Student: The binder covers a surface of loops and short stretches of helix on a Peptidase M15C domain-containing protein.

The target sequence is: MINSRNISDLHIKVQPLCEKFLDECKKSGIDILITSTYRDIEIQNALYAQGRTTPGHIVTNARGGQSFHQYHVAFDTVPVICGKPVWDDMQVWLSIGHIGKSCGLEWAGDWKSFPEKPHFQFTGGLSLRDFQAGKTLPE

The starting minibinder, 83 residues long, is: QNVYSPFELPDGTVVWLTSRLMPLMQEAADAVFSEDDDAALQRVLARMEALADAGGPAAPSTRAIKEAVRRDPDATLERFVRH

The predicted pose of the binder on its target:
């Protein structure tokens, strides 16, 4: 149902981290296109079904309720240089990953399990189970 | 096809997650994060142990993942459901 690309759909504590990240990347000559922020349960279940019960490649192991995107604490990116998306330059990904971490974000490109270069998040130390129980970042 | 993925346990150890273990990890994640059903989780753990007992080069990795799920299901399975 809802698959947002809007920074305003991030948690109020995550929005300034995302904006700082965009600004710092810009200072380094890298524009960032935000490709995803909030995803609702229905969109996440449709993504989970891809490559399992619907055609395509498997793109996630998370059902609805199991993605940090649903809890407003994650966003996906692509770097843009000279007006063009740069999907396949590892040095650019490492640079924005480093910048994001310096801004206080977690960068999924560091994950050993299912790394995701586009994905950044800020969970404030809360687990997936905490968010499922209705906990949120302090405002 | 036999696809081996690196998988980081909560203690930082990296092991192999095999294509045969993938469906069991999905069932375990459902038991913990969707159903909150410990009996279902225990049945999945037994099936993971049976898979490891069948042998092969990935058996030590499969057993290590099973033990991590048993000891710390939330942290271990959160690393699986990422995205």
């Amino acid at each position: 149902m809802i698959n947002s690309r809007n920074i305003s759909d991030l948690h109020i504590k995550v929005q300034p981290l995302c904006e700082k990240f965009l600004d710092e990347c810009k200072k380094s000559g890298i524009d960032i296109l935000i490709t995803s922020t909030y995803r609702d349960i229905e969109i996440q279940n449709a993504l989970y079904a891809q490559g399992r019960t619907t055609p395509g490649h498997i793109v996630t192991n998370a059902r609805g309720g199991q993605s940090f995107h649903q809890y407003h604490v994650a966003f996906d990116t692509v770097p843009v240089i000279c007006g063009k998306p740069v999907w396949d330059d590892m040095q650019v990904w490492l640079s924005i990953g480093h910048i994001g971490k310096s801004c206080g974000l977690e960068w999924a490109g560091d994950w050993k399990s299912f790394p995701e270069k586009p994905h950044f998040q800020f969970t404030g130390g809360l687990s997936l189970r905490d968010f499922q129980a209705g906990k949120t970042l302090p405002e | 096809q036999n696809v081996y993925s690196p998988f980081e346990l909560p203690d930082g150890t990296v092991v192999w997650l095999t294509s045969r273990l993938m469906p069991l990890m999905q069932e375990a994640a459902d038991a913990v994060f969707s159903e909150d059903d410990d009996a279902a989780l225990q049945r999945v753990l037994a099936r993971m142990e049976a898979l490891a007992d069948a042998g092969g080069p990935a058996a030590p990795s499969t057993r290590a993942i099973k033990e991590a799920v048993r000891r710390d299901p939330d942290a271990t399975l959160e690393r699986f459901v990422r995205h």

Tutor: That surface mixes aromatic, polar and charged side chains. All structures and outcomes here are computed predictions, plausible but never measured. Each mutant is compared with the parent sequence, meaning the best design so far.

Student: Would Val81→Ile be a gain or a loss for binding?

Tutor: A predicted loss. In binder helix 4, valine rests against the target's Ala62 and Gln66. Isoleucine keeps Gln66 but trades Ala62 for target Asn61 and Leu128, suggesting that the extra carbon disturbs a close fit.

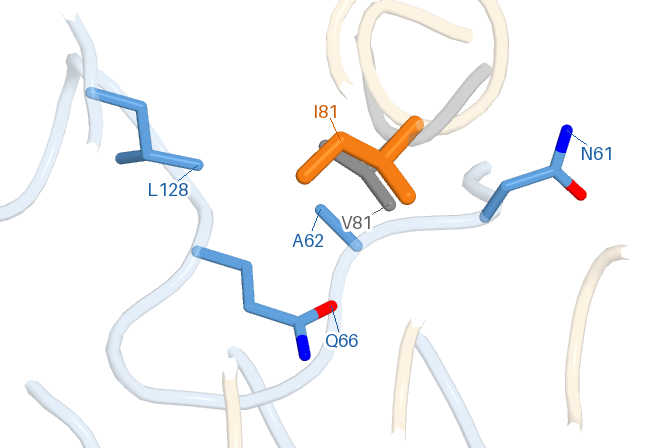
Val81→Ile by Asn61, Ala62, Gln66 and Leu128, with the old side chain gray, the new orange and target residues blue. Only one of the repeated predictions is pictured each time, with dashes for its possible hydrogen bonds; only those that persist from model to model count as bonds in the text.

Student: How does Gln26→Asp + Phe80→Tyr affect the thermodynamic favourability of binding?

Tutor: It is predicted to rise, and this mutant becomes the parent sequence. In binder helix 1, Asp26 keeps a hydrogen bond to target Tyr48, packs against it, and adds a salt bridge to target Arg52. In helix 4, Tyr80 preserves contacts with target Asn61 and Phe114. The charge pair is a plausible cause, though neither mutation is tested alone.

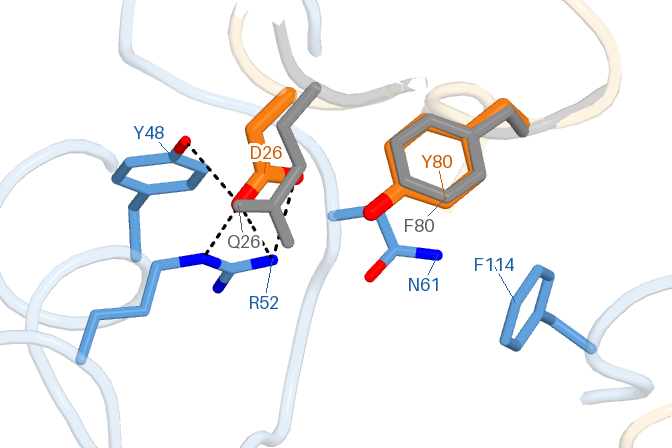
Gln26→Asp + Phe80→Tyr beside target Tyr48, Arg52, Asn61 and Phe114.

Student: Tell me if Asp30→Trp compromises binding.

Tutor: No, predicted binding is about the same, so the parent sequence stays. This helix 1 position loses a salt bridge to target Arg63 and a hydrogen bond to target Gln66. Tryptophan still lies against Arg63, and new hydrogen bonds from the nearby binder backbone may compensate.

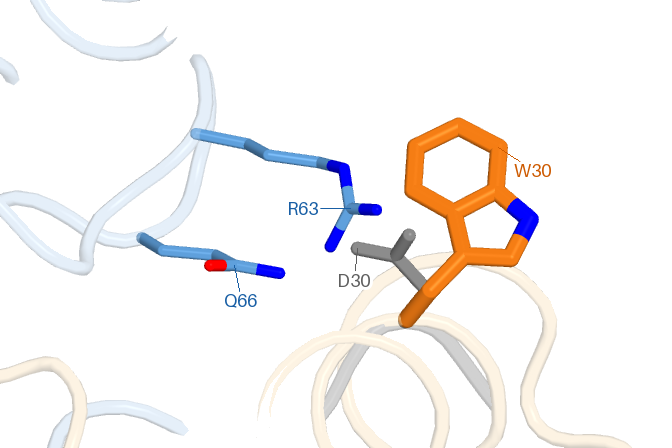
Asp30→Trp with target Arg63 and Gln66.

Student: Is Ala29→Arg + Arg82→Glu a gain or a loss?

Tutor: A large predicted loss. In the parent sequence, Ala29 in helix 1 grazes target Gln66, while Arg82 in helix 4 meets target Phe68 and Trp111. The mutant cannot be placed reliably, so its contacts offer no explanation.

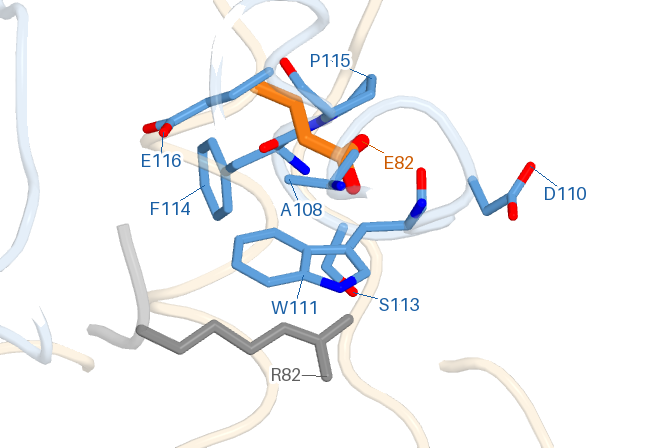
Arg82→Glu overlaid on the parent's pose, near target Trp111, Phe114 and Glu116.

Student: What does Asp26→Ile do to the favourability of binding?

Tutor: It falls sharply in the model. Isoleucine can form neither the hydrogen bond to target Tyr48 nor the salt bridge to target Arg52, and hardly reaches either. This site appears to prefer a polar partner.

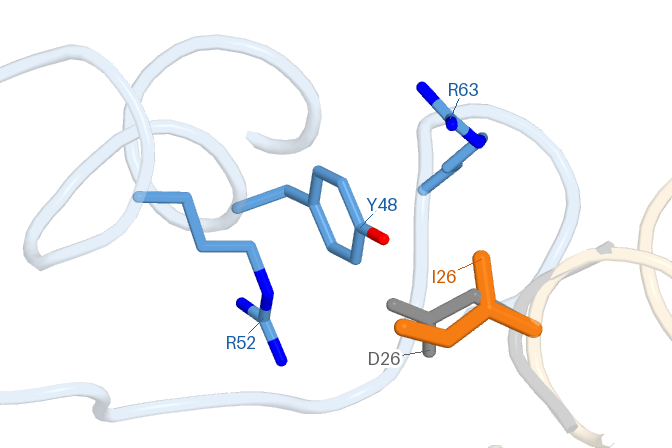
Asp26→Ile with target Tyr48, Arg52 and Arg63.

Student: Does Asp26→Arg + Asp30→Asn compromise binding?

Tutor: Yes, predicted binding suffers badly. Binder Arg26 still touches target Tyr48 but brings positive charge close to target Arg52. Binder Asn30 holds target Arg63 by a hydrogen bond instead of a salt bridge. Repulsion at 26 is the likelier culprit, since position 30 tolerates uncharged tryptophan.

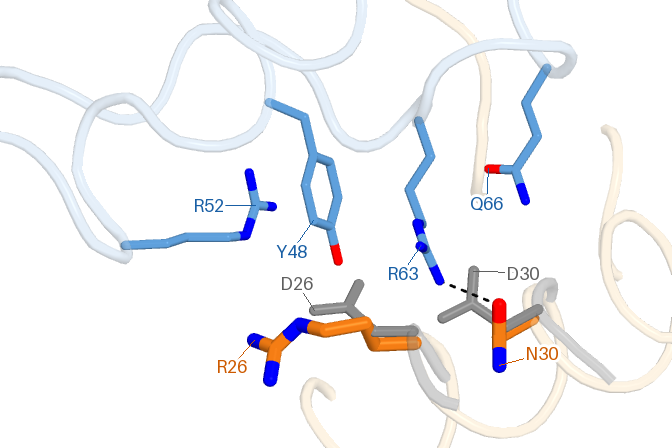
Asp26→Arg + Asp30→Asn among target Tyr48, Arg52, Arg63 and Gln66.

Student: Would Asn2→Glu + Ser34→Asn be a gain or a loss?

Tutor: A predicted gain, and both enter the parent sequence. In helix 1, position 34 switches its hydrogen bond from target Gln66 to the backbone of target Gly64. Position 2, in a binder loop, has no lasting target contact before or after. Their contributions cannot be separated.

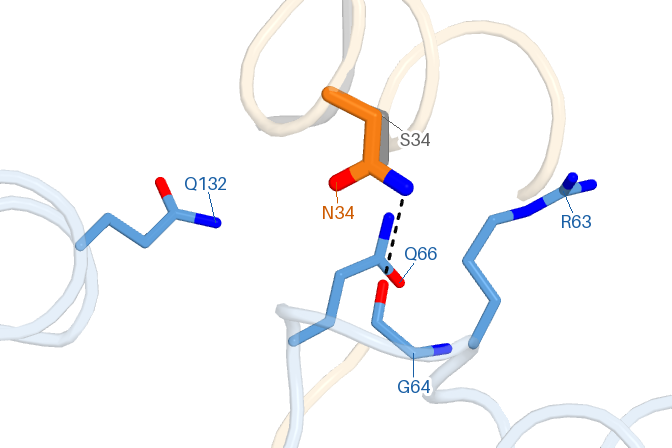
Ser34→Asn near target Arg63, Gly64, Gln66 and Gln132.

Student: How is favourability affected by Met22→Gln + Asp30→Tyr?

Tutor: It is essentially unaffected in the model, and neither is kept. In helix 1, Gln22 hydrogen-bonds to target Asn61, which methionine only brushes. Binder Tyr30 leans on target Arg63 without the salt bridge. These changes may cancel, or each may matter little.

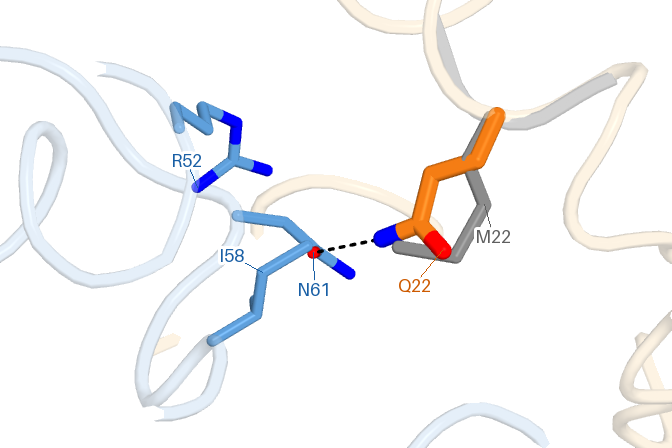
Met22→Gln with target Arg52, Ile58 and Asn61.

Student: Tell me if Arg82→Glu alone compromises binding.

Tutor: Yes, it is expected to. Glutamate still meets target Phe68 and Trp111, but binder Glu78 loses contact with Phe68. Aromatic faces generally favor a positive group over a negative one, which may contribute.

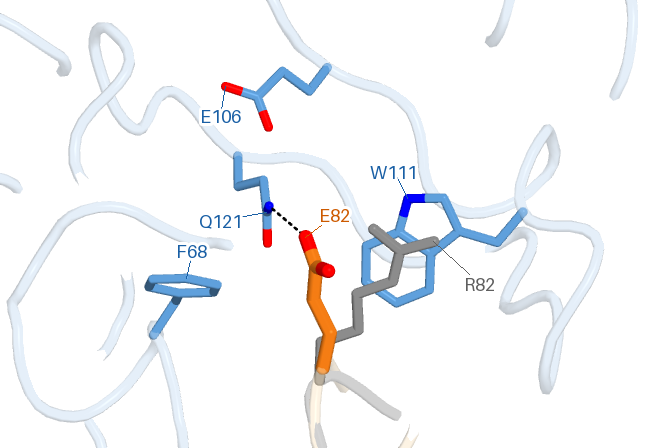
Arg82→Glu near target Phe68, Glu106, Trp111 and Gln121.

Student: Is Asp26→Gln + His83→Arg a gain or a loss?

Tutor: Neither, by prediction, so the parent sequence stands. Binder Gln26 gives up the bonds to target Tyr48 and Arg52 for a hydrogen bond to target Gln66. At the binder's tail, Arg83 loses histidine's contacts with target Asn61 but forms a salt bridge with target Glu116, possibly offsetting a cost at 26.

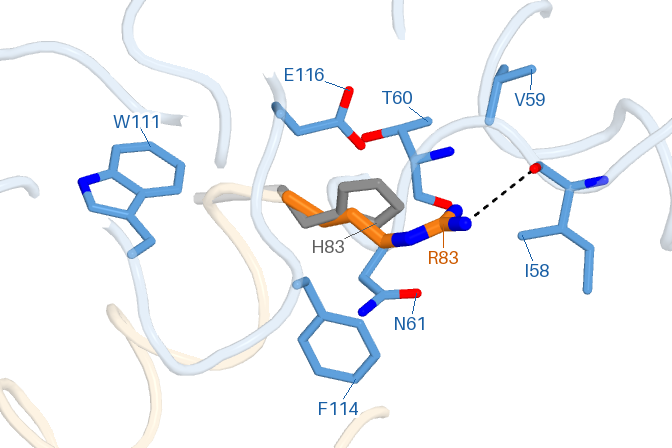
His83→Arg among target Ile58, Thr60, Asn61, Phe114 and Glu116.

Student: How does favourability respond to Leu17→Phe?

Tutor: It goes up in the model, and Phe17 joins the parent sequence. Both side chains reach from binder strand 2 to target Phe114, but a ring probably offers that aromatic partner a broader surface. Binder Met22 also settles against target Ile58.

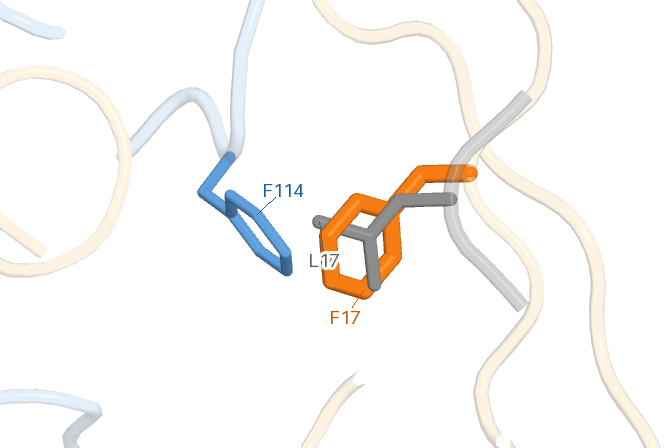
Leu17→Phe beside target Phe114.

Student: Does Met22→Val + Arg82→Trp compromise binding?

Tutor: Yes, computed binding weakens. The binder's shorter Val22 scarcely reaches target Ile58, while its Trp82 retains target Trp111 but loses target Phe68. Either loss of packing could be responsible.

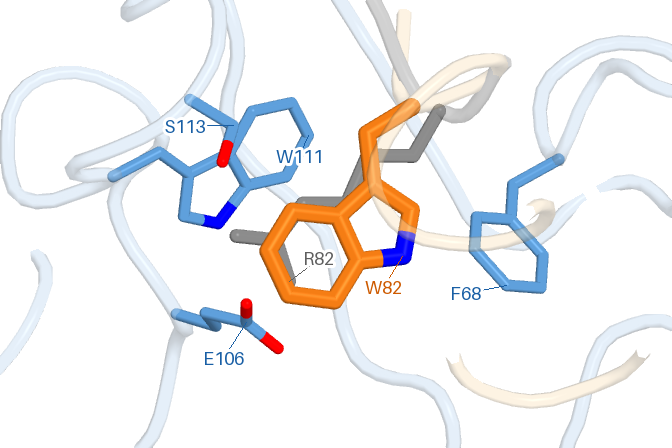
Arg82→Trp near target Phe68, Glu106, Trp111 and Ser113.

Student: Would Phe7→Arg be a gain or a loss?

Tutor: A large predicted loss. In binder strand 1, phenylalanine covers target Ser113 and Phe114. Arginine keeps only Phe114, and binder Phe17 loses its hold on that ring, suggesting that the two binder phenylalanines work as a cluster.

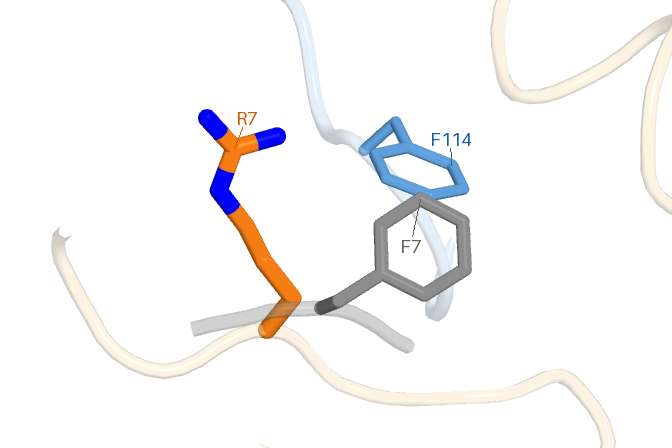
Phe7→Arg by target Phe114, with the parent binder overlaid on the mutant's pose.

Student: What happens to favourability with Val81→Arg?

Tutor: It is predicted to drop steeply. No trustworthy bound arrangement emerges, so the new contacts are unknown. A long, charged side chain probably fits poorly where valine meets target Ala62 and Gln66, consistent with the isoleucine result.

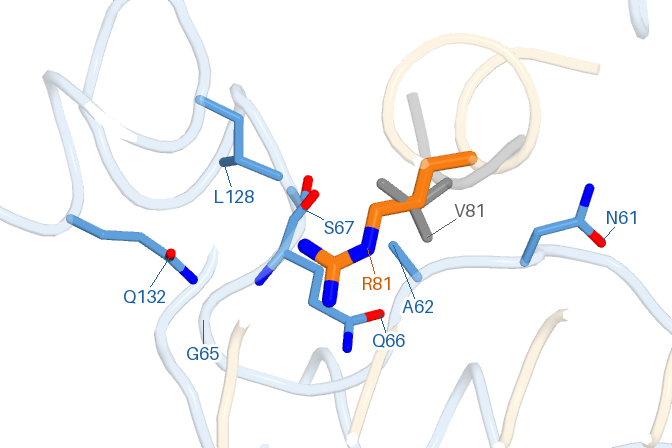
Val81→Arg overlaid on the parent's pose, near target Asn61, Ala62, Gln66 and Leu128.

Student: Tell me if Val32→Ala compromises binding.

Tutor: No, predicted binding is intact, though the parent sequence keeps valine. This helix 1 residue hydrogen-bonds to target Arg129 through its backbone, which alanine does too.

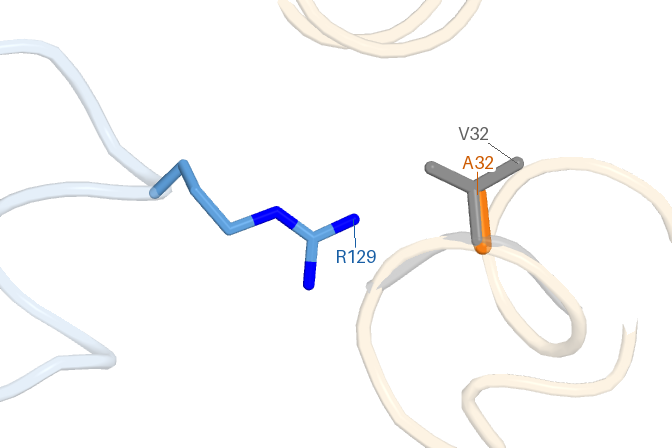
Val32→Ala beside target Arg129.

Student: Is Phe17→Ser + Val32→Leu a gain or a loss?

Tutor: A heavy loss in the model. Binder Ser17 no longer reaches target Phe114, and binder Leu32 loses the backbone hydrogen bond to target Arg129. Removing the ring is a plausible cause, but both mutations may contribute.

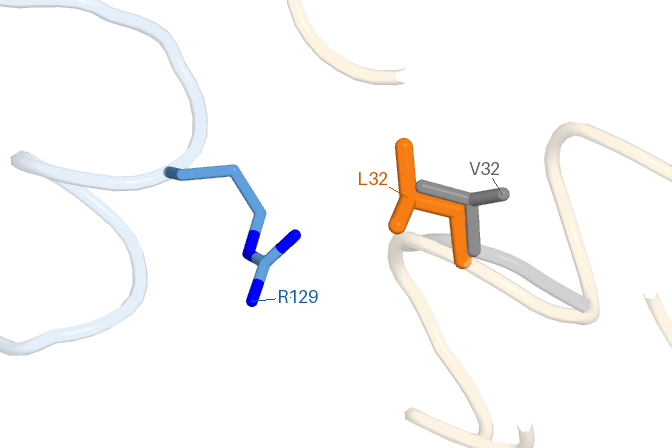
Val32→Leu beside target Arg129.

Student: How does Asp30→Tyr alone affect favourability?

Tutor: The prediction is about the same, and aspartate stays. Tyrosine gives up the salt bridge but remains against target Arg63, as tryptophan does, so that charge pair seems dispensable.

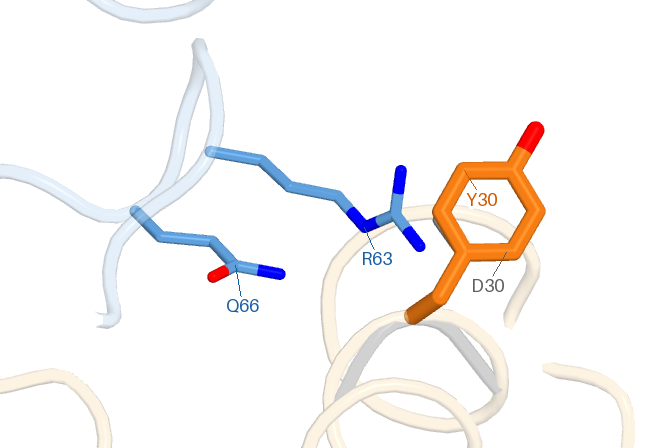
Asp30→Tyr with target Arg63 and Gln66.

Student: Does Phe17→Asn compromise binding?

Tutor: Yes, severely, according to the prediction. Small, polar asparagine only skims target Phe114, where phenylalanine packs. This single mutation supports the idea that position 17 needs hydrophobic bulk.

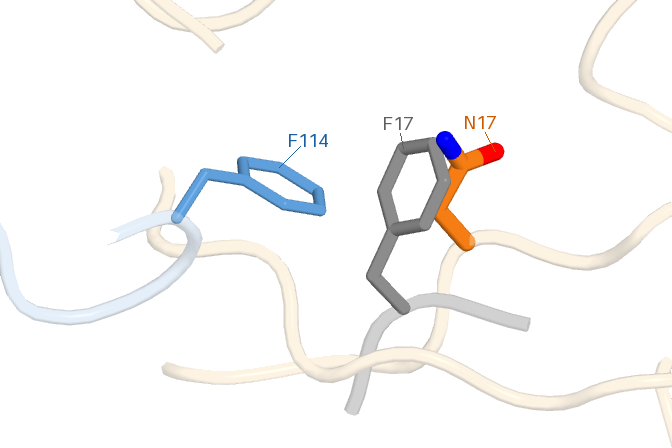
Phe17→Asn beside target Phe114.

Student: Would Asp26→Met + Phe33→Asn be a gain or a loss?

Tutor: A large predicted loss. Binder Met26 touches target Tyr48 and Arg63 but lacks aspartate's hydrogen bond and salt bridge. Further along helix 1, Asn33 loses phenylalanine's packing against target Leu128 and Gln132, and its backbone bond to Gln132. The blame cannot be divided.

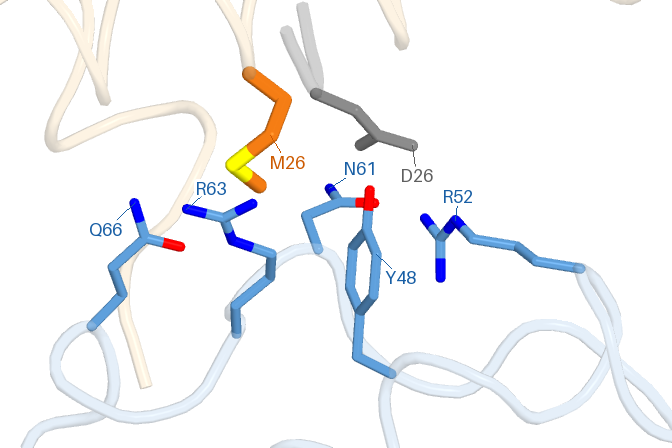
Asp26→Met among target Tyr48, Arg52, Asn61, Arg63 and Gln66.

Student: Which design is best overall?

Tutor: The one carrying Asn2→Glu + Leu17→Phe + Gln26→Asp + Ser34→Asn + Phe80→Tyr. It is predicted to bind far better than the start, with a confidently modelled interface.

Its sequence is: QEVYSPFELPDGTVVWFTSRLMPLMDEAADAVFNEDDDAALQRVLARMEALADAGGPAAPSTRAIKEAVRRDPDATLERYVRH

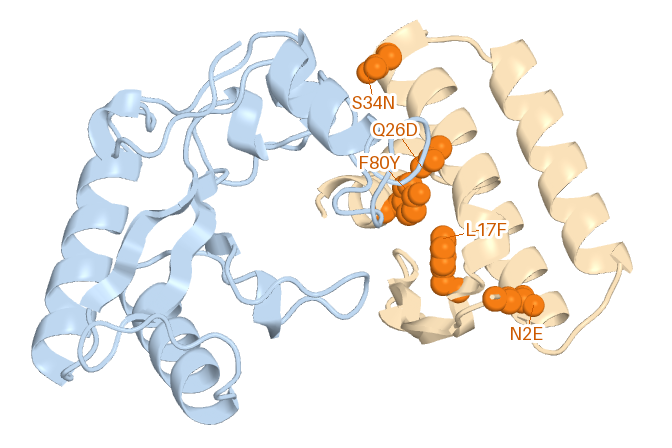
The final complex, with the target pale blue, the binder pale orange and side chains that differ from the start as orange spheres.

Student: What does this target want from a binder?

Tutor: The predictions favor aromatic rings at binder positions 7 and 17 around target Phe114, and aspartate at 26 facing target Tyr48 and Arg52. They prefer compact valine at 81, against target Ala62 and Gln66, and arginine at 82, against target Phe68 and Trp111. The binder's Phe33, Asn34 and Tyr80 also line the interface, though their individual worth is untested. Position 30 tolerates large aromatics, and 32 accepts alanine. In the binder, the predictions argue against arginine at 7, small polar residues at 17, hydrophobic or positive residues at 26, extra bulk at 81 and negative charge at 82.